# Reading a Nanobody Interface on a DUF3892 Protein

The surface this nanobody covers has an acidic side, formed by a helix rich in aspartate and glutamate, and a greasy side of isoleucines and aromatic rings. It belongs to a DUF3892 domain-containing protein from Bacilli. All structures and binding outcomes described here come from computational prediction, and none is measured.

Target sequence: MIYADKITFNRGDEKRLETIVRIHLFSTSGEGISGWYYKEDINEWLHENSYKIVVYIDPYPELIPVDGDNVKYVRSSKDDTEEDNLLKLDTYYEKQ

Starting nanobody: EVQLVESGGGLVQAGGSLRLSCAASGFTFGIPASGWYRQAPGKQRVVVASIFNGKSTYYPDSVKGRFTISRDNAKNTVYLQMNSLKPEDTAVYYCAKAYNFFFKKAHWGQGTQVTVSS

The two are predicted to dock like this:
């Protein structure tokens, strides 16, 4: 299972799904993919791969690729909360 | 069919540098992941660098800061710049292209030998 547990933003951006820069992934199966990935790579991988990535917050919603007008990004599958669970992850900022 | 051909391996003294190249031919459209793996005698093949279409890279701690993966899309070629080489880096180096982060059902090259003498 592959988990997303941390996200980044650029300083000064509003914190929205479209403005996430990178997402930290880790695997419990021991493969060496643990690390930070740009959201565009994760979007492409989700379109092309059979494996699933889930948010590391109960109930572990699946990441879904979104192809917006000017940006390719990801969201988590909906639950009963108002905020996307991806936005609830520990947040860091890109260095300038 | 996809064919991958590595070059640039050889014998180098510890502290030296090598640049590996991986030229791809055939249908590679839409293959998002490229990587370099190495296999030392009696050991499993392990990743040493990965690069994705959207700029993401991955390096294990053993090579981070010493190895750099890069890509030239016009030449359909992936590179591995290896600096500060150590005897522990001695292995056959393979390039790969795959549709997933785990390089499942990957296309592999034939490998190129890198030997680092002390």

Residues are numbered sequentially along each chain, without an antibody numbering scheme. Of the binder's three recognition loops, CDR1 touches the target's Glu44, CDR2 gathers around its Asp41 and Tyr37, and CDR3 lies over its Ile33, Trp45 and Tyr51. Each mutant is made from, and compared with, the best design so far, called the parent.

## CDR1 and CDR2 along the acidic helix

What happens on changing proline 32 to tyrosine in CDR1 and serine 56 to tyrosine in CDR2? The pair is expected to reduce affinity sharply. In the parent, Pro32 rests against the target's Glu44, while Ser56 sits against the target's Tyr37 and hydrogen-bonds to its Asp41 and Tyr38 backbone. The mutant has no reliable predicted placement. Large rings may crowd these sites, but their effects cannot be separated here.

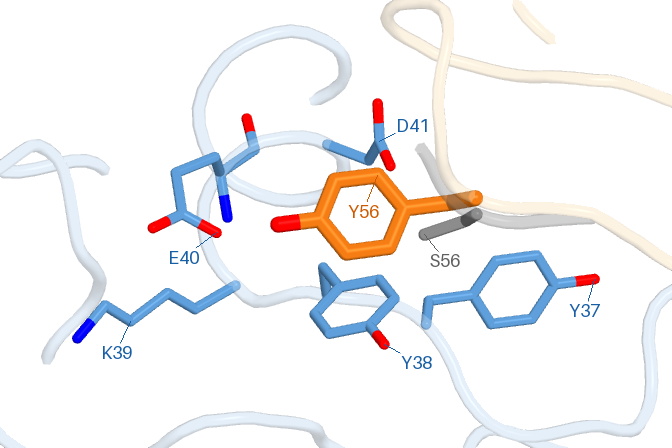
Serine 56 to tyrosine is overlaid on the parent's pose, with the old side chain gray, the new one orange, and target residues including Tyr37, Tyr38 and Asp41 blue. Only one of the repeated predictions is pictured each time, with dashes for its possible hydrogen bonds; a bond that most other predictions lack is treated as absent in the text.

How about serine 56 to proline, together with asparagine 100 to glycine in CDR3? The calculation strongly disfavors this mutant and leaves its position uncertain. Proline has neither the hydroxyl nor the backbone NH that serine can offer the target's Asp41. That makes it the likelier cause, since the binder's Asn100 has no steady target contact, although glycine could also loosen CDR3.

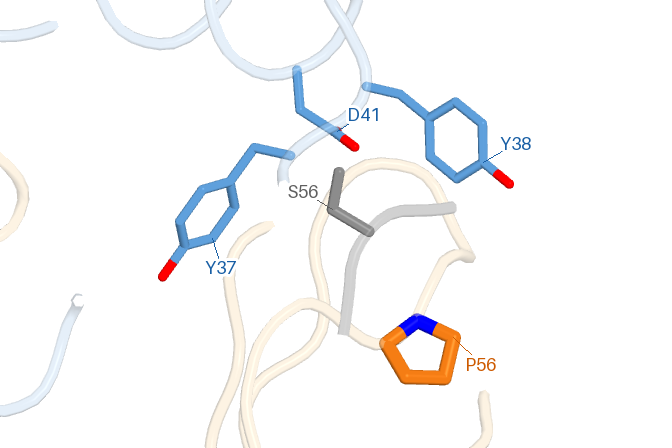
Serine 56 to proline is overlaid on the parent's pose beside target Tyr37, Tyr38 and Asp41.

What does a single methyl group do, as in glycine 54 to alanine in CDR2? It is expected to enhance affinity, and this mutant becomes the parent. Ala54 keeps glycine's backbone hydrogen bond to the target's Asp41 and now also leans on the target's Glu40. Even a charged glutamate has a hydrocarbon stem, which may give a small nonpolar group somewhere to rest.

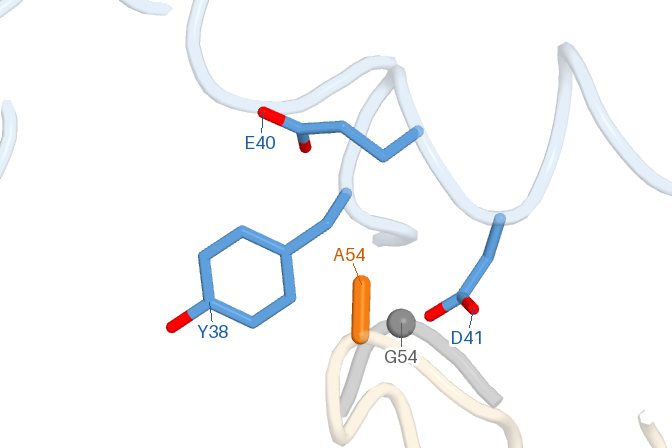
Glycine 54 to alanine appears with target Tyr38, Glu40 and Asp41.

## The aromatic patch and its rim

How is a hydroxyl received in CDR3, with phenylalanine 101 to tyrosine? The calculation disfavors it, so phenylalanine stays. The binder's Phe101 nestles among the target's Ile33, Tyr37, Trp45 and Tyr51. Tyrosine keeps Ile33 and Trp45 and reaches the target's Ile2, but gives up Tyr37 and Tyr51. The ring may shift to accommodate its polar tip in these largely nonpolar surroundings.

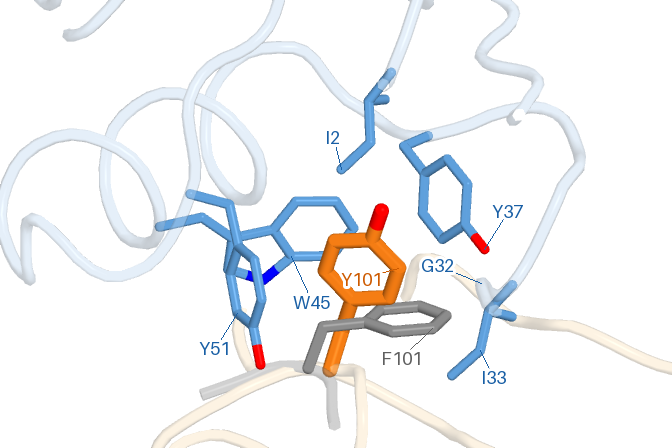
Phenylalanine 101 to tyrosine is shown among target Ile2, Ile33, Tyr37, Trp45 and Tyr51.

What follows from phenylalanine 52 to glutamine in CDR2? A large drop in affinity is expected. The parent's ring lies against the target's Tyr37, Asp41 and Trp45, where the acidic and aromatic surfaces meet. The mutant cannot be placed with confidence, and a flexible polar amide is probably a poor substitute for that broad, flat face.

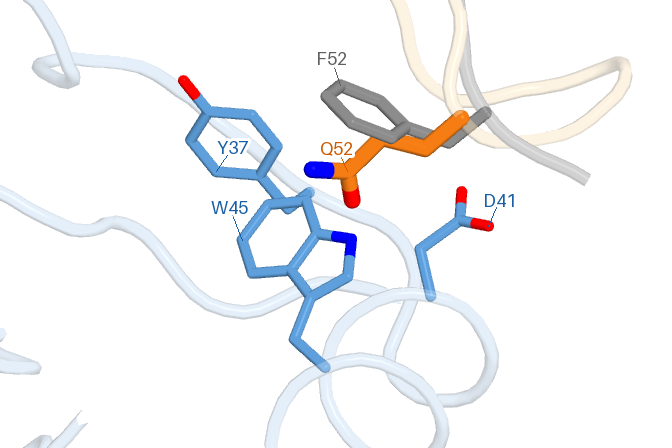
Phenylalanine 52 to glutamine is overlaid on the parent's pose near target Tyr37, Asp41 and Trp45.

What if threonine 57 to asparagine in CDR2 accompanies phenylalanine 101 to leucine? This combination is heavily disfavored by the calculation, which yields no dependable complex. The binder's Thr57 makes no lasting target contact, so suspicion falls on leucine, whose branched shape may fit poorly where the ring meets the target's Ile33 and Trp45. An effect of Asn57 on the shape of CDR2 remains possible.

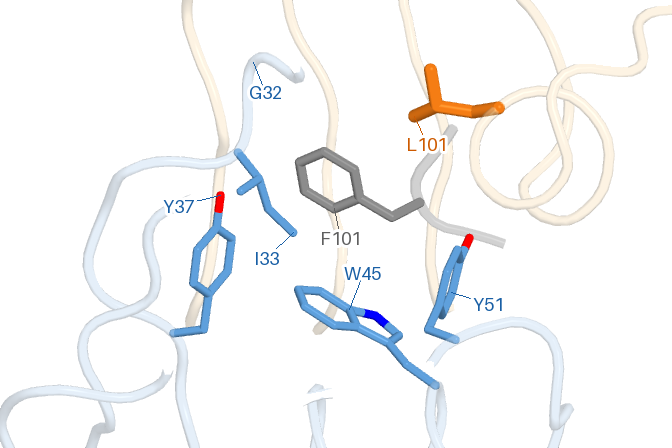
Phenylalanine 101 to leucine is overlaid on the parent's pose among target Ile33, Tyr37, Trp45 and Tyr51.

Where do alanine 54 to asparagine and, in CDR3, phenylalanine 102 to methionine lead? Together they are expected to reduce affinity greatly. In the parent, Ala54 touches the target's Glu40, and Phe102 covers its Ile2, Ile33 and Tyr51. With both loops altered and no trustworthy arrangement to inspect, this mutant alone cannot show which change matters.

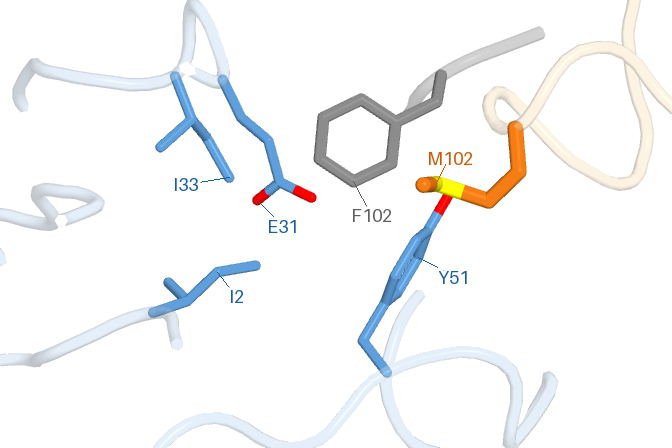
Phenylalanine 102 to methionine is overlaid on the parent's pose by target Ile2, Glu31, Ile33 and Tyr51.

## Around the target's Asp41 and Glu44

How does serine 56 to glutamate fare on its own? The calculation disfavors it by a wide margin and finds no convincing binding mode. Serine's hydroxyl can donate a hydrogen bond to the target's Asp41. Glutamate would bring a longer side chain and a like charge to that spot, so both crowding and repulsion are plausible.

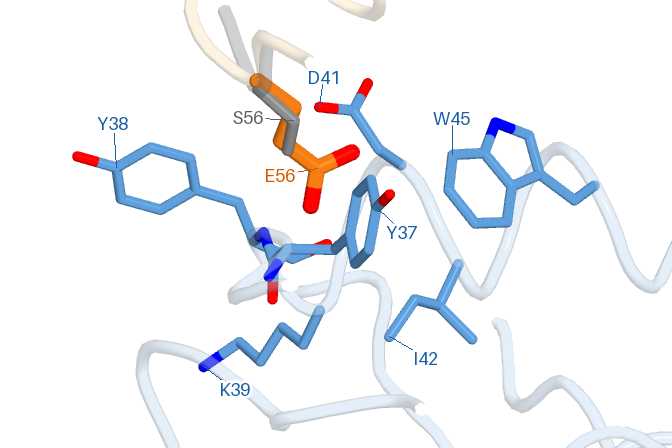
Serine 56 to glutamate is overlaid on the parent's pose near target Tyr37, Tyr38, Asp41 and Trp45.

And a compact, uncharged replacement, serine 56 to valine? This too is expected to reduce affinity steeply, with the bound geometry unresolved. Valine is only somewhat larger than serine, but it is branched and has no hydroxyl for the target's Asp41 or Tyr38 backbone. The site appears to need small size and hydrogen bonding together.

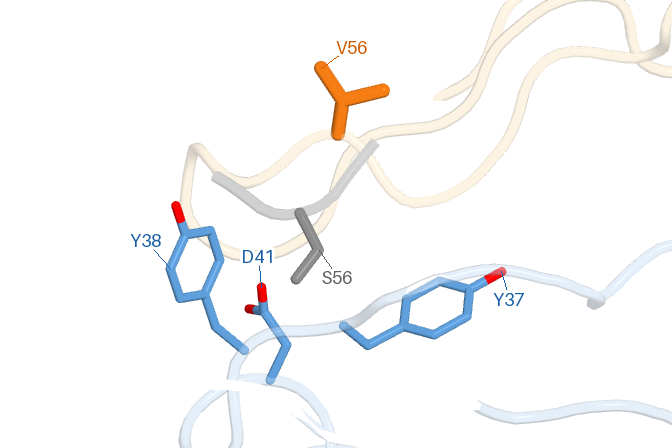
Serine 56 to valine is overlaid on the parent's pose beside target Tyr37, Tyr38 and Asp41.

What does proline 32 to tyrosine do without a second mutation? It is strongly disfavored by the calculation. Proline rests on the target's Glu44, whereas the tyrosine mutant settles into no reliable position, perhaps because the long ring fits badly beside the helix. This mutation could therefore account for the earlier result with Tyr32 and Tyr56, though that does not clear Tyr56.

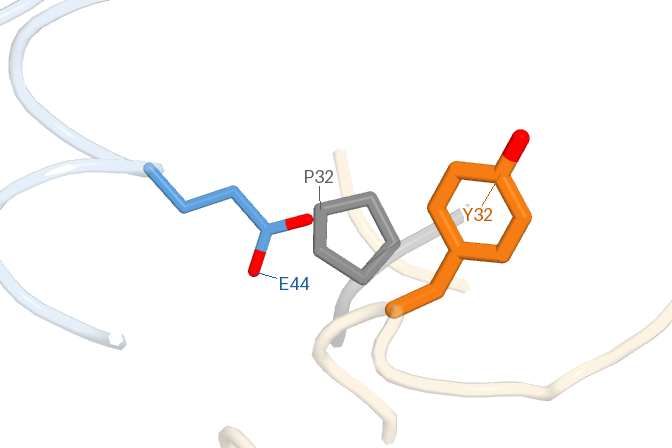
Proline 32 to tyrosine is overlaid on the parent's pose next to target Glu44.

What comes of lysine 55 to glycine in CDR2, combined with phenylalanine 101 to methionine? The calculation favors the pair, and both pass into the new parent. Lys55 only grazes the target's Tyr38 and Asp41, while Gly55 makes a backbone hydrogen bond to Asp41, possibly because glycine lets the loop turn more freely. Met101 loses the target's Tyr37, keeps its Ile33, Trp45 and Tyr51, and adds a backbone hydrogen bond to Tyr51.

Elsewhere, the binder's Ala54 settles against the target's Asp41, while its Pro32 and Asn53 stop packing against the target's Glu44. Neither mutation can take the credit alone.

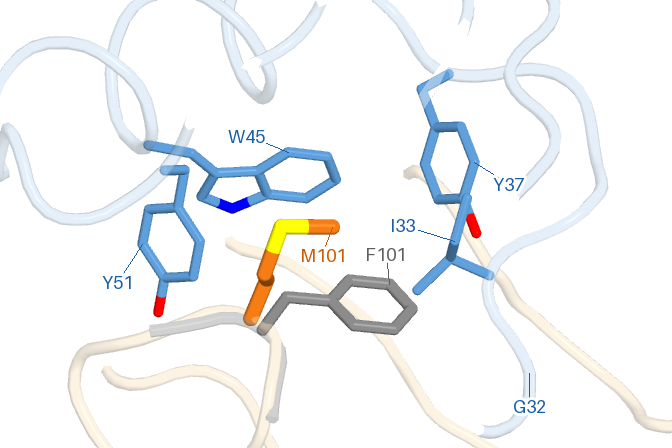
Phenylalanine 101 to methionine appears among target Ile33, Tyr37, Trp45 and Tyr51.

How does this parent respond to proline 32 to histidine? The mutation is expected to enhance affinity and is carried forward. Pro32 has no steady contact by now, but His32 hydrogen-bonds to the target's Glu44 and lies against both Glu44 and Glu48. The binder's Asn53 regains its packing there, although Met101 loses its hydrogen bond to the target's Tyr51. Histidine's compact ring, with a donor nitrogen, may suit this acidic edge better than tyrosine's, though the two are tested in different parents.

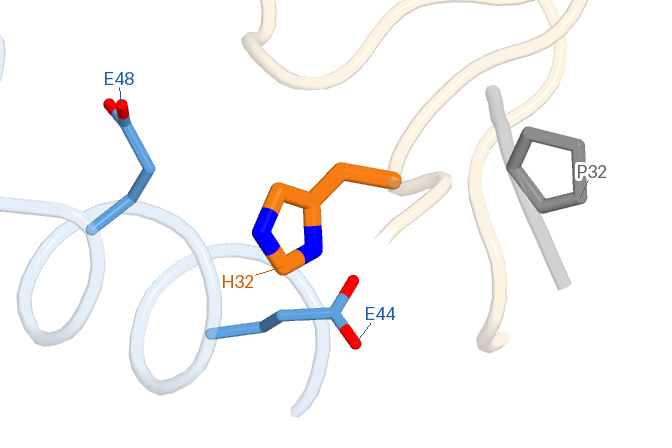
Proline 32 to histidine is drawn with target Glu44 and Glu48.

What does a positive charge in CDR2 bring, through asparagine 53 to lysine? The expected result is a large reduction in affinity. Lysine keeps the backbone hydrogen bond to the target's Asp41 and still touches its Glu44, but asparagine's hydrogen bond to Glu44 is gone. The binder's His32 also loses its hold on both glutamates. Precise hydrogen-bond geometry seems to matter more here than opposite charge.

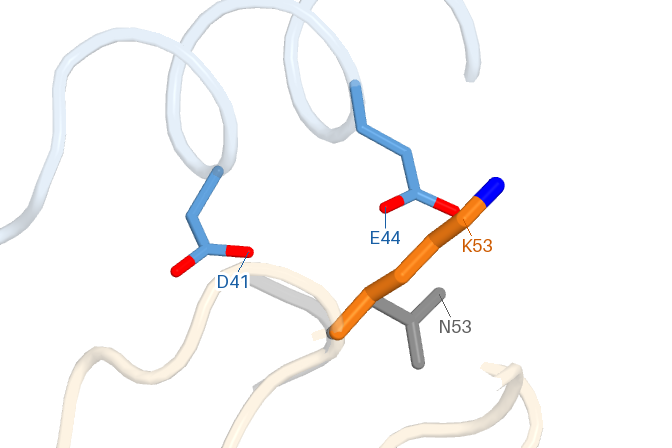
Asparagine 53 to lysine is shown beside target Asp41 and Glu44.

## Across CDR2 and CDR3

What is the effect of a nonpolar exchange, phenylalanine 52 to methionine? The calculation strongly disfavors it. Methionine still meets the target's Tyr37 and Asp41 but no longer reaches Trp45, and the binder's Met101 slips off the target's Tyr51. Taken with the glutamine result, this suggests that position 52 needs the shape of a ring as well as greasiness.

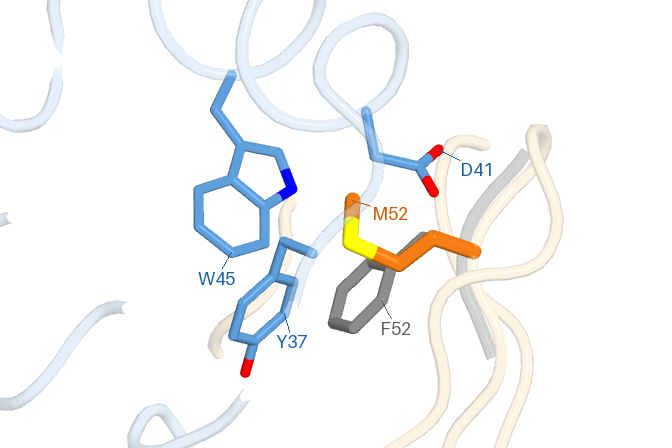
Phenylalanine 52 to methionine appears with target Tyr37, Asp41 and Trp45.

And the same exchange in CDR3, phenylalanine 102 to methionine? Predicted affinity is essentially unchanged, and the parent keeps phenylalanine. Methionine covers the same target residues, Ile2, Glu31, Ile33 and Tyr51, and the binder's Asn100 gains contact with Tyr51. Nonpolar bulk may be enough here. This points toward Asn54 as the trouble in the earlier double mutant, although the parent has since changed.

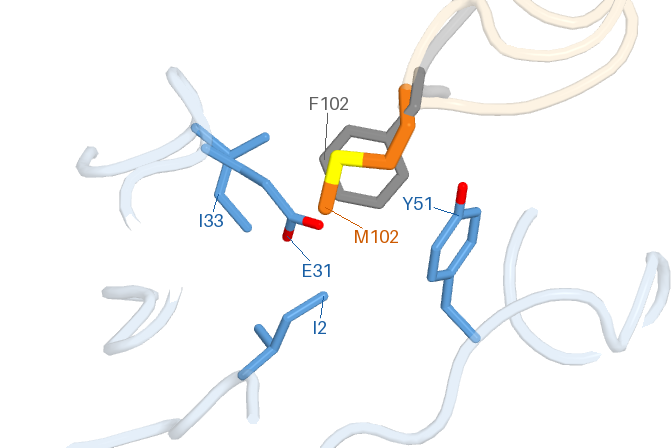
Phenylalanine 102 to methionine is drawn among target Ile2, Glu31, Ile33 and Tyr51.

How do phenylalanine 52 to valine and serine 56 to isoleucine behave together? They are expected to reduce affinity severely, and no credible complex emerges. Valine is probably too short to span the target's Tyr37 and Trp45, while isoleucine lacks serine's hydroxyl for the target's Asp41. Single mutations at both positions suggest that either loss could suffice.

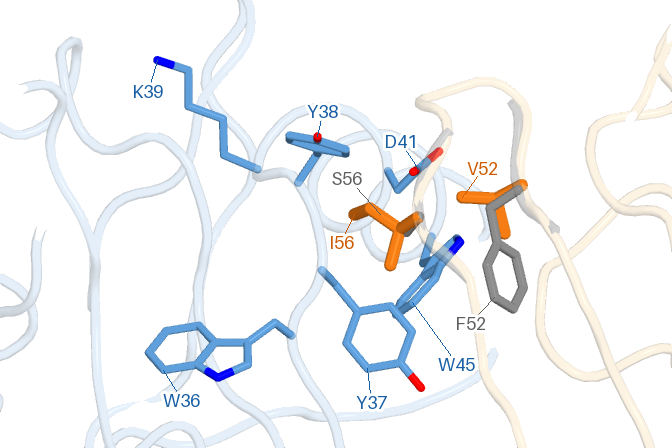
Phenylalanine 52 to valine and serine 56 to isoleucine are overlaid on the parent's pose near target Tyr37, Tyr38, Asp41 and Trp45.

What about asparagine 100 to lysine in CDR3? This mutant is heavily disfavored by the calculation. Asparagine only brushes the target's Glu48, and lysine only brushes Glu48 and Ser50. Over in CDR2, Asn53 loses its packing against the target's Glu44, as does Ala54 against Glu40 and Asp41. The local contacts do not explain so large an effect, though the distant losses hint at a shift of the binder.

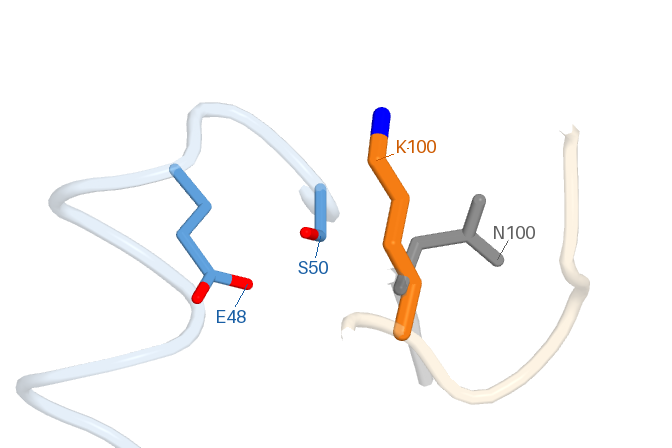
Asparagine 100 to lysine is shown with target Glu48 and Ser50.

What results from asparagine 53 to arginine, paired with methionine 101 to phenylalanine? A steep loss of affinity is expected. Phe101 recovers contact with the target's Tyr37, and the binder's Asn100 gains a hydrogen bond to the target's Ser50. Arg53, however, keeps only its backbone bond to the target's Asp41, and the binder's His32 lets go of Glu44 and Glu48 on the helix. The resemblance to the Lys53 mutant implicates arginine without isolating it.

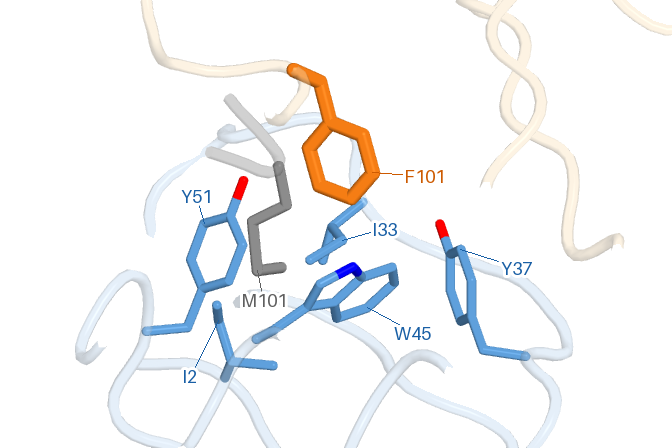
Methionine 101 to phenylalanine appears among target Ile2, Ile33, Tyr37, Trp45 and Tyr51.

## The whole interface

The best design of the series combines proline 32 to histidine, glycine 54 to alanine, lysine 55 to glycine and phenylalanine 101 to methionine. The calculation favors it far above the starting nanobody and models its interface with confidence.

Final nanobody: EVQLVESGGGLVQAGGSLRLSCAASGFTFGIHASGWYRQAPGKQRVVVASIFNAGSTYYPDSVKGRFTISRDNAKNTVYLQMNSLKPEDTAVYYCAKAYNMFFKKAHWGQGTQVTVSS

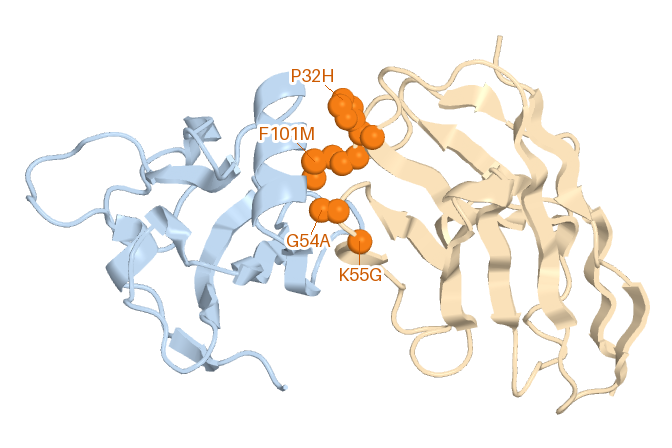
The whole final complex shows the target in pale blue and the binder in pale orange, with side chains that differ from the start as orange spheres.

Against this target, the predictions favor a CDR2 whose backbone, from position 53 through 56, hydrogen-bonds to the target's Asp41. Small residues suit that turn: alanine at 54, glycine at 55 (tested only alongside Met101), and especially serine at 56. Beside them, the binder's Phe52 supplies a ring for the target's Tyr37 and Trp45, while its Asn53 and His32 offer compact hydrogen-bonding groups to the target's Glu44.

Over the greasy patch, the predictions favor nonpolar CDR3 side chains, with methionine or phenylalanine workable at both 101 and 102. They disfavor tyrosine at 32 or 101, loss of the ring at 52, and every tested mutant that replaces Ser56. They also argue against adding positive charge simply because the helix is acidic, since the mutants with lysine or arginine at 53, or lysine at 100, are all expected to bind much more weakly.